Biochemist: The target is 50S ribosomal protein L14 from Phaseoleae: MRTVLKVVDNSGAKKVMCIQALKGKKGARLGDTIIASVKEAHPNGKVKKGKVVYGVVVRAAMQKGRCDGSEVKFDDNAVVLVDKQGQPIGTRVFGPVPHELRQKKHVKILTLAGHIA

The starting nanobody, numbered sequentially along its chain: QVQLAESGGGLVQAGGSLRLSCAASGRTSNIIYQGWFRQAPGKERDFVAGIGVEGGTTYYADSVKGRFTITRDNYKNTLYLQMDSLKPEDTAVYYCKGTTLDYRTGELYDVWGQGTLVTVSS

Structural biologist: Every structure and binding outcome here is a computational estimate, and none has been measured.

Biochemist: Does putting glutamine in place of Gly106 and isoleucine in place of Leu108, both in the binder's CDR3, damage the interface?

Structural biologist: Yes, predicted binding suffers. Both original residues hydrogen-bond through their backbones to the target's Tyr54, and Leu108 also rests against its Ile35, Val52, Val53 and Tyr54. The mutant has no reliable placement, so I cannot say which contacts survive.

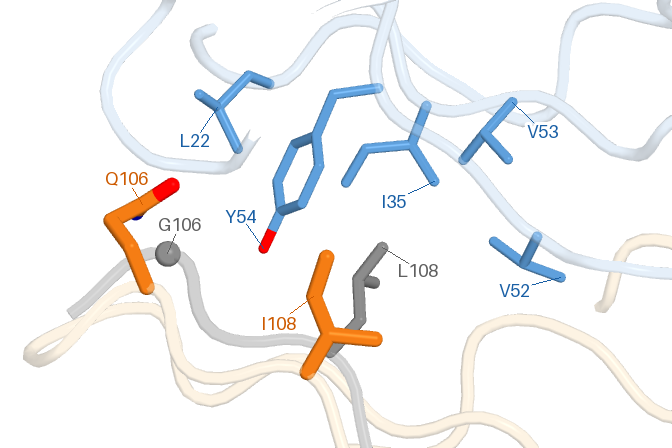
Ile108 and Gln106 overlaid on the earlier pose near target Ile35, Val52 and Tyr54, with old side chains gray, new ones orange and target residues blue. In every panel, a dashed line is a polar contact in that particular model; the discussion ignores those that don't recur across predictions.

Biochemist: Is weaker binding predicted with aspartate in place of Glu107?

Structural biologist: No, better binding is predicted, and this becomes the baseline. Either acid forms a salt bridge with the target's Lys84. The shorter side chain may hold it with less flexibility, but the contacts alone do not explain the gain.

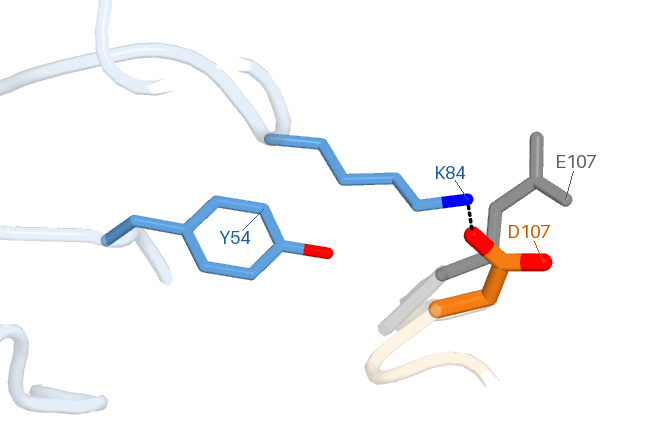
Aspartate in place of Glu107, with target Tyr54 and Lys84.

Biochemist: Does modelled binding go down with phenylalanine in place of Leu108?

Structural biologist: Yes, predicted binding drops sharply. The binder adopts another pose, and residue 108 leaves the target's Ile35, Val52 and Tyr54 for Arg2, Met17 and Ile19. I infer that leucine's shape matters here, beyond its being hydrophobic.

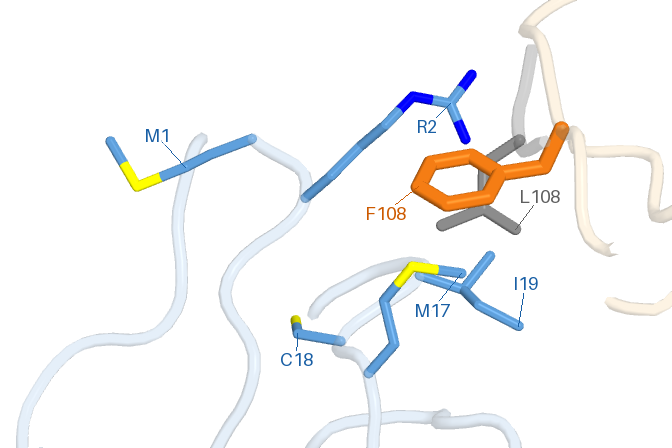
Phe108 near target Arg2, Met17 and Ile19, with the old binder overlaid on the new pose.

Biochemist: Does arginine in place of Gly56 in CDR2, together with phenylalanine in place of Leu108, push computed affinity up or down?

Structural biologist: Far down, in the prediction. Phe108 stays on leucine's patch but lacks the backbone hydrogen bond to the target's Tyr54. The pose shifts, and the binder's Tyr59 stops packing against target Ser37. Arg56, like the glycine, finds no lasting partner.

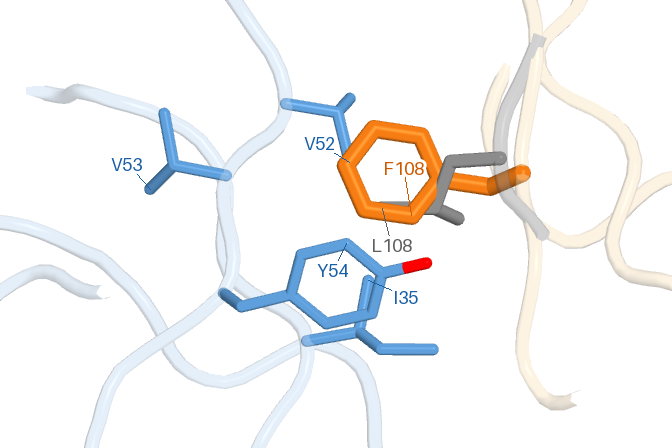
Phe108 with target Ile35, Val52, Val53 and Tyr54.

Biochemist: Is a mutant with glutamate in place of Gly56 and asparagine in place of Thr57 at least as good as the baseline?

Structural biologist: No, it is predicted to fall far short. Glu56 gains a salt bridge and a backbone hydrogen bond to the target's Arg2, while Asn57 keeps threonine's contact with Met17 but loses Arg2. The binder shifts, and its framework Phe37 leaves target Gly50, which may outweigh the new bonds.

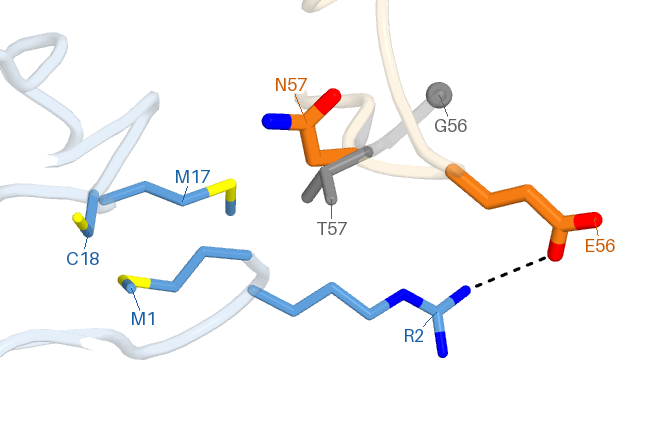
Asn57 and Glu56 with target Arg2 and Met17.

Biochemist: Is the interface harmed by asparagine in place of Leu101 and isoleucine in place of Gly106?

Structural biologist: Yes, modelled binding suffers. In a different pose, Asn101 only grazes the target's Lys39, and the backbone of residue 106 bonds to Lys39 instead of Tyr54. Leu101 covers target Ile35 in the baseline, a job a polar amide probably does poorly, though either substitution could be responsible.

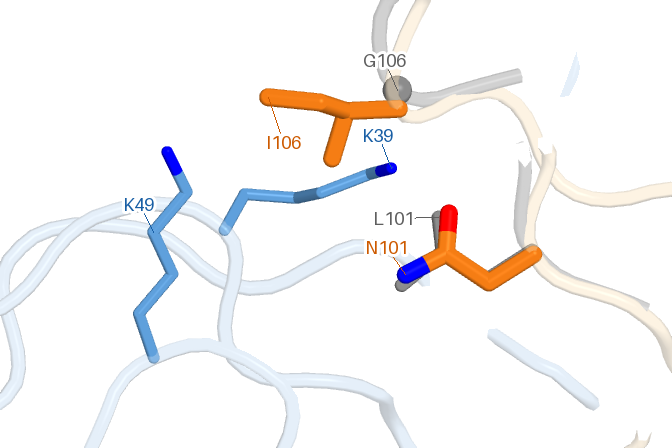
Ile106 and Asn101 near target Lys39 and Lys49, with the old binder overlaid on the new pose.

Biochemist: Is weaker binding expected with phenylalanine in place of Ile32 and isoleucine in place of Thr99?

Structural biologist: Yes, much weaker binding is predicted. Ile32 in CDR1 sits against the target's Ile19, Gln20 and Ile35, and Thr99 in CDR3 against Val52. Larger side chains may crowd this surface, but no dependable pose emerges to show it.

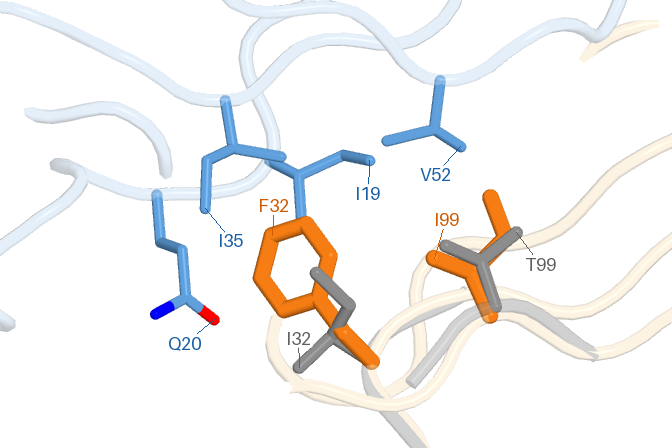
Phe32 and Ile99 overlaid on the earlier pose near target Ile19, Gln20, Ile35 and Val52.

Biochemist: Does predicted binding fall with aspartate in place of Gly106 and isoleucine in place of Leu108?

Structural biologist: Yes, computed binding falls. The binder docks differently, with Asp106 forming a salt bridge to the target's Lys39 and touching Arg2 and Met17, while Ile108 moves to Ile19. These contacts apparently fail to replace the backbone bonds to target Tyr54.

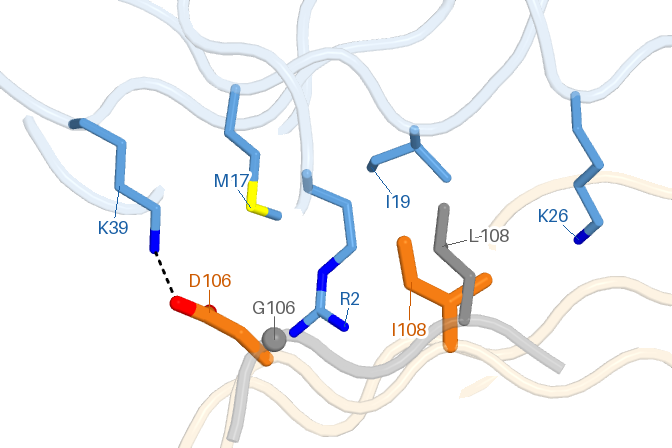
Ile108 and Asp106 near target Arg2, Ile19 and Lys39, with the old binder overlaid on the new pose.

Biochemist: Which way does modelled affinity move with glutamate in place of Gly56 and valine in place of Leu108?

Structural biologist: Steeply down, by prediction, and the pose is uncertain. Gly56 has no stable contact to lose, whereas valine may be too short to span the target's Ile35, Val52 and Tyr54 as leucine does. The pairing leaves the cause open.

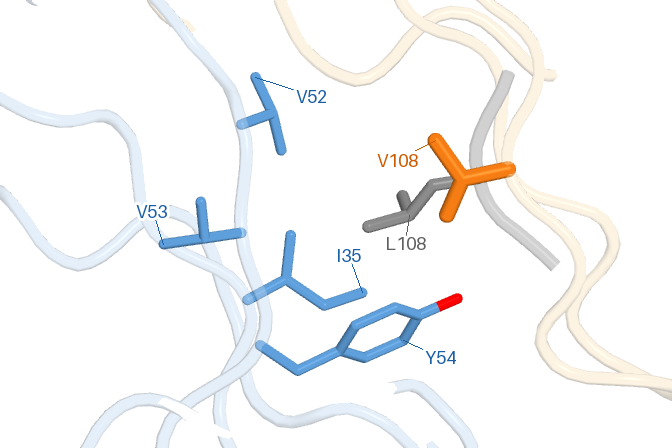
Val108 overlaid on the earlier pose near target Ile35, Val52 and Tyr54.

Biochemist: Does isoleucine in place of Tyr33 at least match the baseline?

Structural biologist: No, it falls far below in the prediction. This CDR1 tyrosine lies across the target's Ile19, Ser37 and Val52, and the mutant cannot be placed with confidence. The broad ring probably supplies coverage that isoleucine cannot.

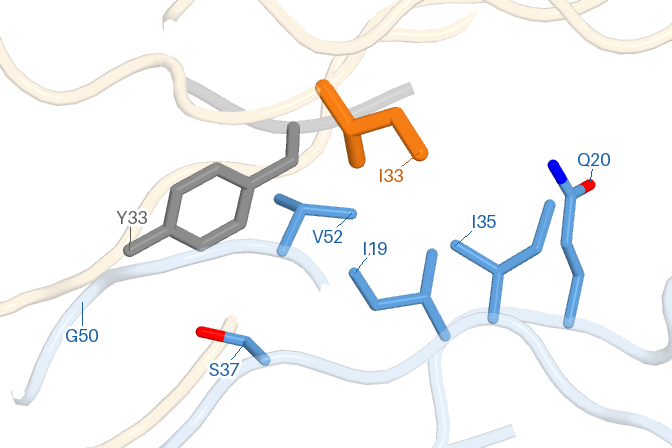
Isoleucine in place of Tyr33, with target Ile19, Ser37 and Val52.

Biochemist: Do aspartate in place of Thr105 and phenylalanine in place of Leu108 hurt the interface?

Structural biologist: Yes, predicted binding suffers badly, with no trustworthy pose. Thr105 only brushes the target's Lys84. An acid could in principle pair with that lysine, but it does not rescue Phe108, which fares badly on its own too.

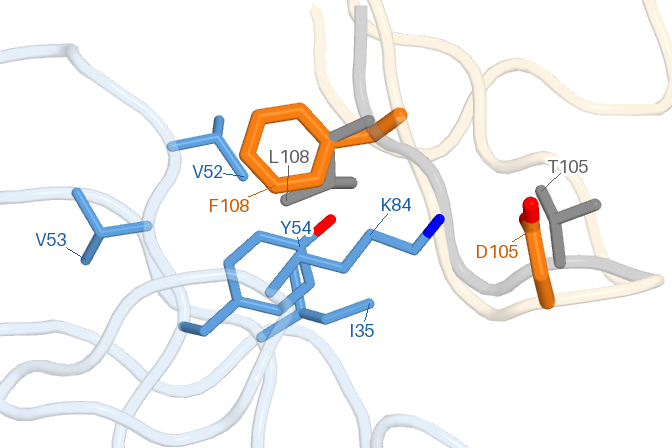
Phe108 and Asp105 overlaid on the earlier pose near target Val52, Tyr54 and Lys84.

Biochemist: Would you expect phenylalanine in place of Tyr59 to weaken binding?

Structural biologist: No, comparable binding is expected, and the baseline stays. This CDR2 tyrosine hydrogen-bonds to the target's Ser37 and Val38 backbone and lies against Lys39. Phenylalanine lacks the hydroxyl and, in another pose, settles on target Ile35, Val52, Val53 and Tyr54. The tie therefore does not show that the hydroxyl is dispensable in the original pose.

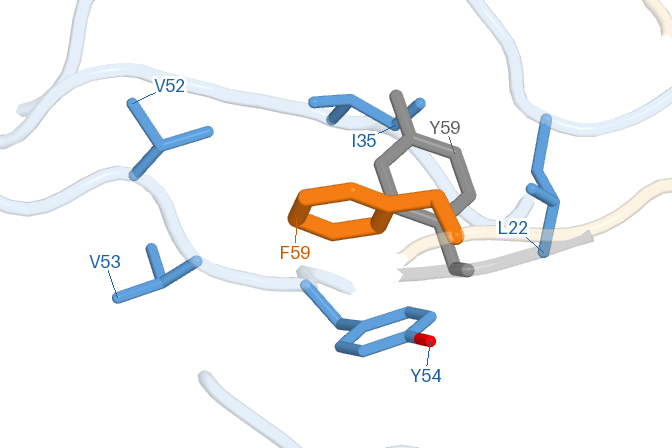
Phe59 near target Ile35, Val52 and Tyr54, with the old binder overlaid on the new pose.

Biochemist: Does computed binding drop with serine in place of Gly55 and tyrosine in place of Gly106?

Structural biologist: No, predicted binding rises, and both substitutions join the baseline. Tyr106 keeps the backbone bond to the target's Tyr54 and adds packing against Leu22, while the binder's Leu108 picks up target Val53. Residue 55 still has no persistent contact, so the ring is the likelier contributor, though it is not tested alone.

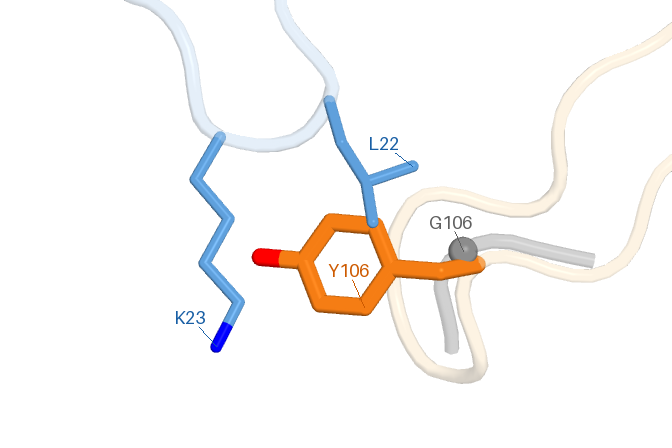
Tyr106 with target Leu22 and Lys23.

Biochemist: Do glutamine in place of Thr57 and asparagine in place of Asp110 raise or lower the expected affinity?

Structural biologist: They lower predicted affinity greatly, and the pose changes. Residue 57 gives up the target's Arg2 and Met17 for glancing contact with Tyr54 and Lys84. Residue 110 trades a faint touch on target Lys51 for one on Arg2. Lost packing or lost charge could be responsible.

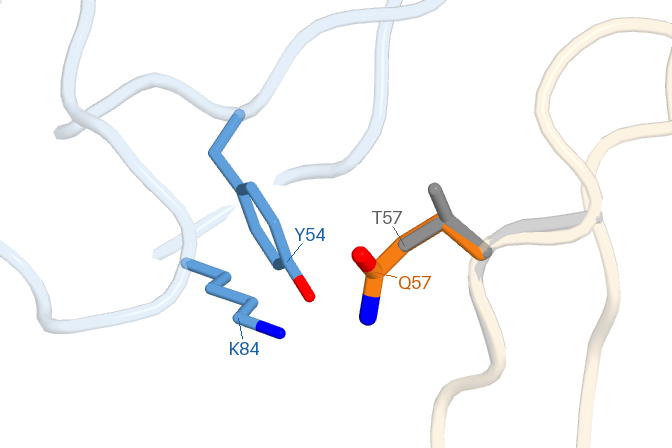
Gln57 near target Tyr54 and Lys84, with the old binder overlaid on the new pose.

Biochemist: With arginine in place of Ser55 and tryptophan in place of Thr57, does the mutant reach the baseline?

Structural biologist: Yes, it is predicted to surpass it, and both carry forward. Arg55 reaches the target's Asp68, which serine does not, making a salt bridge and a hydrogen bond to its backbone. Trp57 retains target Arg2 and Met17, extends over Cys18 and Ile19, and hydrogen-bonds to the Cys18 backbone. Charge pairing and the large indole plausibly both help.

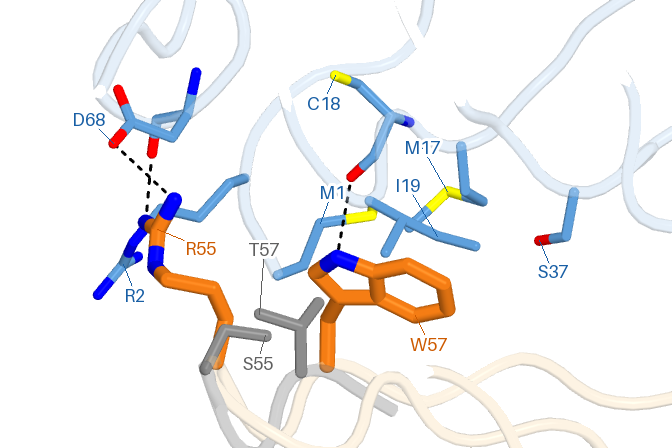
Trp57 and Arg55 with target Arg2, Met17, Cys18, Ile19 and Asp68.

Biochemist: Does asparagine in place of Thr105 damage the interface?

Structural biologist: Yes, modelled binding suffers. The binder repositions, exchanging a light touch on the target's Lys84 for a backbone bond to Lys39. Threonine's marginal contact hardly explains this, so it may help shape CDR3.

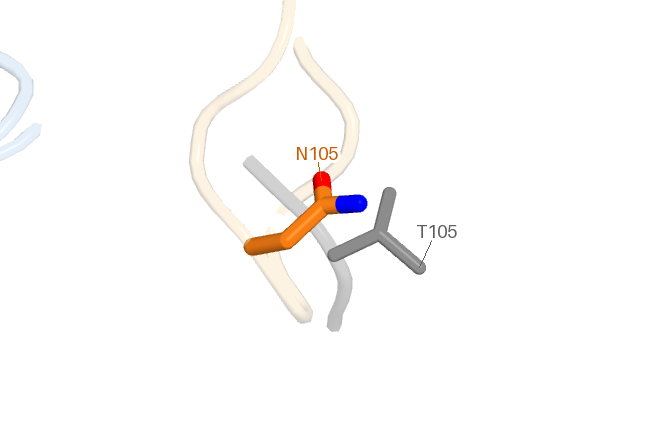
Asn105, with the old binder overlaid on the new pose and no target residue close enough to draw.

Biochemist: Is weaker binding predicted with leucine in place of Ile32 and phenylalanine in place of Tyr103?

Structural biologist: Yes, weaker binding is expected. Residue 32 slides from the target's Ile19 and Ile35 to Val52, and residue 103 loses its slight contact with Gln20. The shift also separates the binder's Tyr106 from target Lys23. Isoleucine's branching or tyrosine's hydroxyl may help hold the pose.

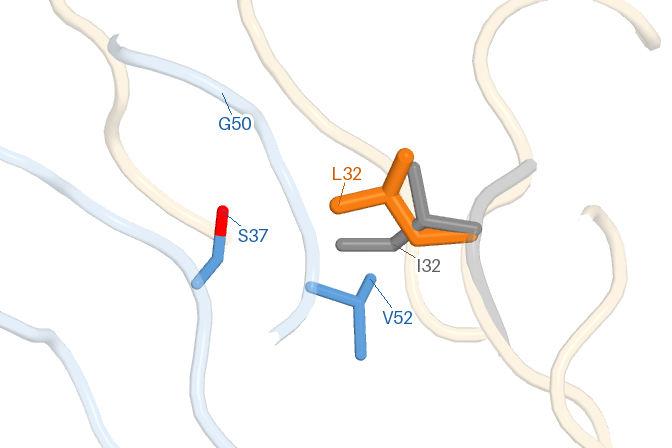
Leu32 near target Ser37, Gly50 and Val52, with the old binder overlaid on the new pose.

Biochemist: Which design comes out best overall?

Structural biologist: The one with Arg55, Trp57, Tyr106 and Asp107, which has a confidently modelled interface and far better predicted binding than the start: QVQLAESGGGLVQAGGSLRLSCAASGRTSNIIYQGWFRQAPGKERDFVAGIGVERGWTYYADSVKGRFTITRDNYKNTLYLQMDSLKPEDTAVYYCKGTTLDYRTYDLYDVWGQGTLVTVSS

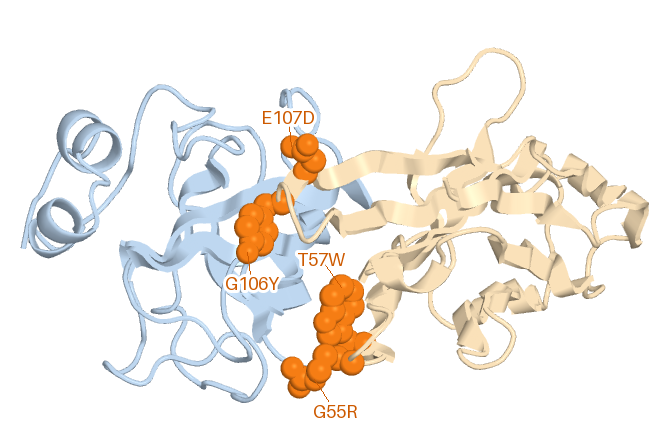
The final complex, with the target pale blue, the binder pale orange and side chains that differ from the start as orange spheres.

Biochemist: What does this target want from a binder?

Structural biologist: The predictions favor close coverage of its hydrophobic strand residues Ile19, Ile35, Val52 and Tyr54. The binder supplies this through aromatic Tyr33, aliphatic Ile32, Leu101 and Leu108, and small Thr99, with backbone bonds from residues 106 and 108 to target Tyr54. Its Phe37, Phe47 and Lys97 meet target Gly50, and Tyr59 bonds to target Ser37 and Val38.

Around that core, they favor additions that preserve the pose: tryptophan at 57 over target Met17 to Ile19, tyrosine at 106 against Leu22 and Lys23, arginine at 55 for Asp68, and aspartate at 107 for Lys84. Only the aspartate's benefit is isolated.

They disfavor phenylalanine at 108, isoleucine at 33 and asparagine at 105. On the weaker evidence of paired substitutions, also avoid isoleucine or valine at 108, amides at 57, charges at 56 and replacing Ile32. A new salt bridge is a poor trade when it comes with the loss of established packing.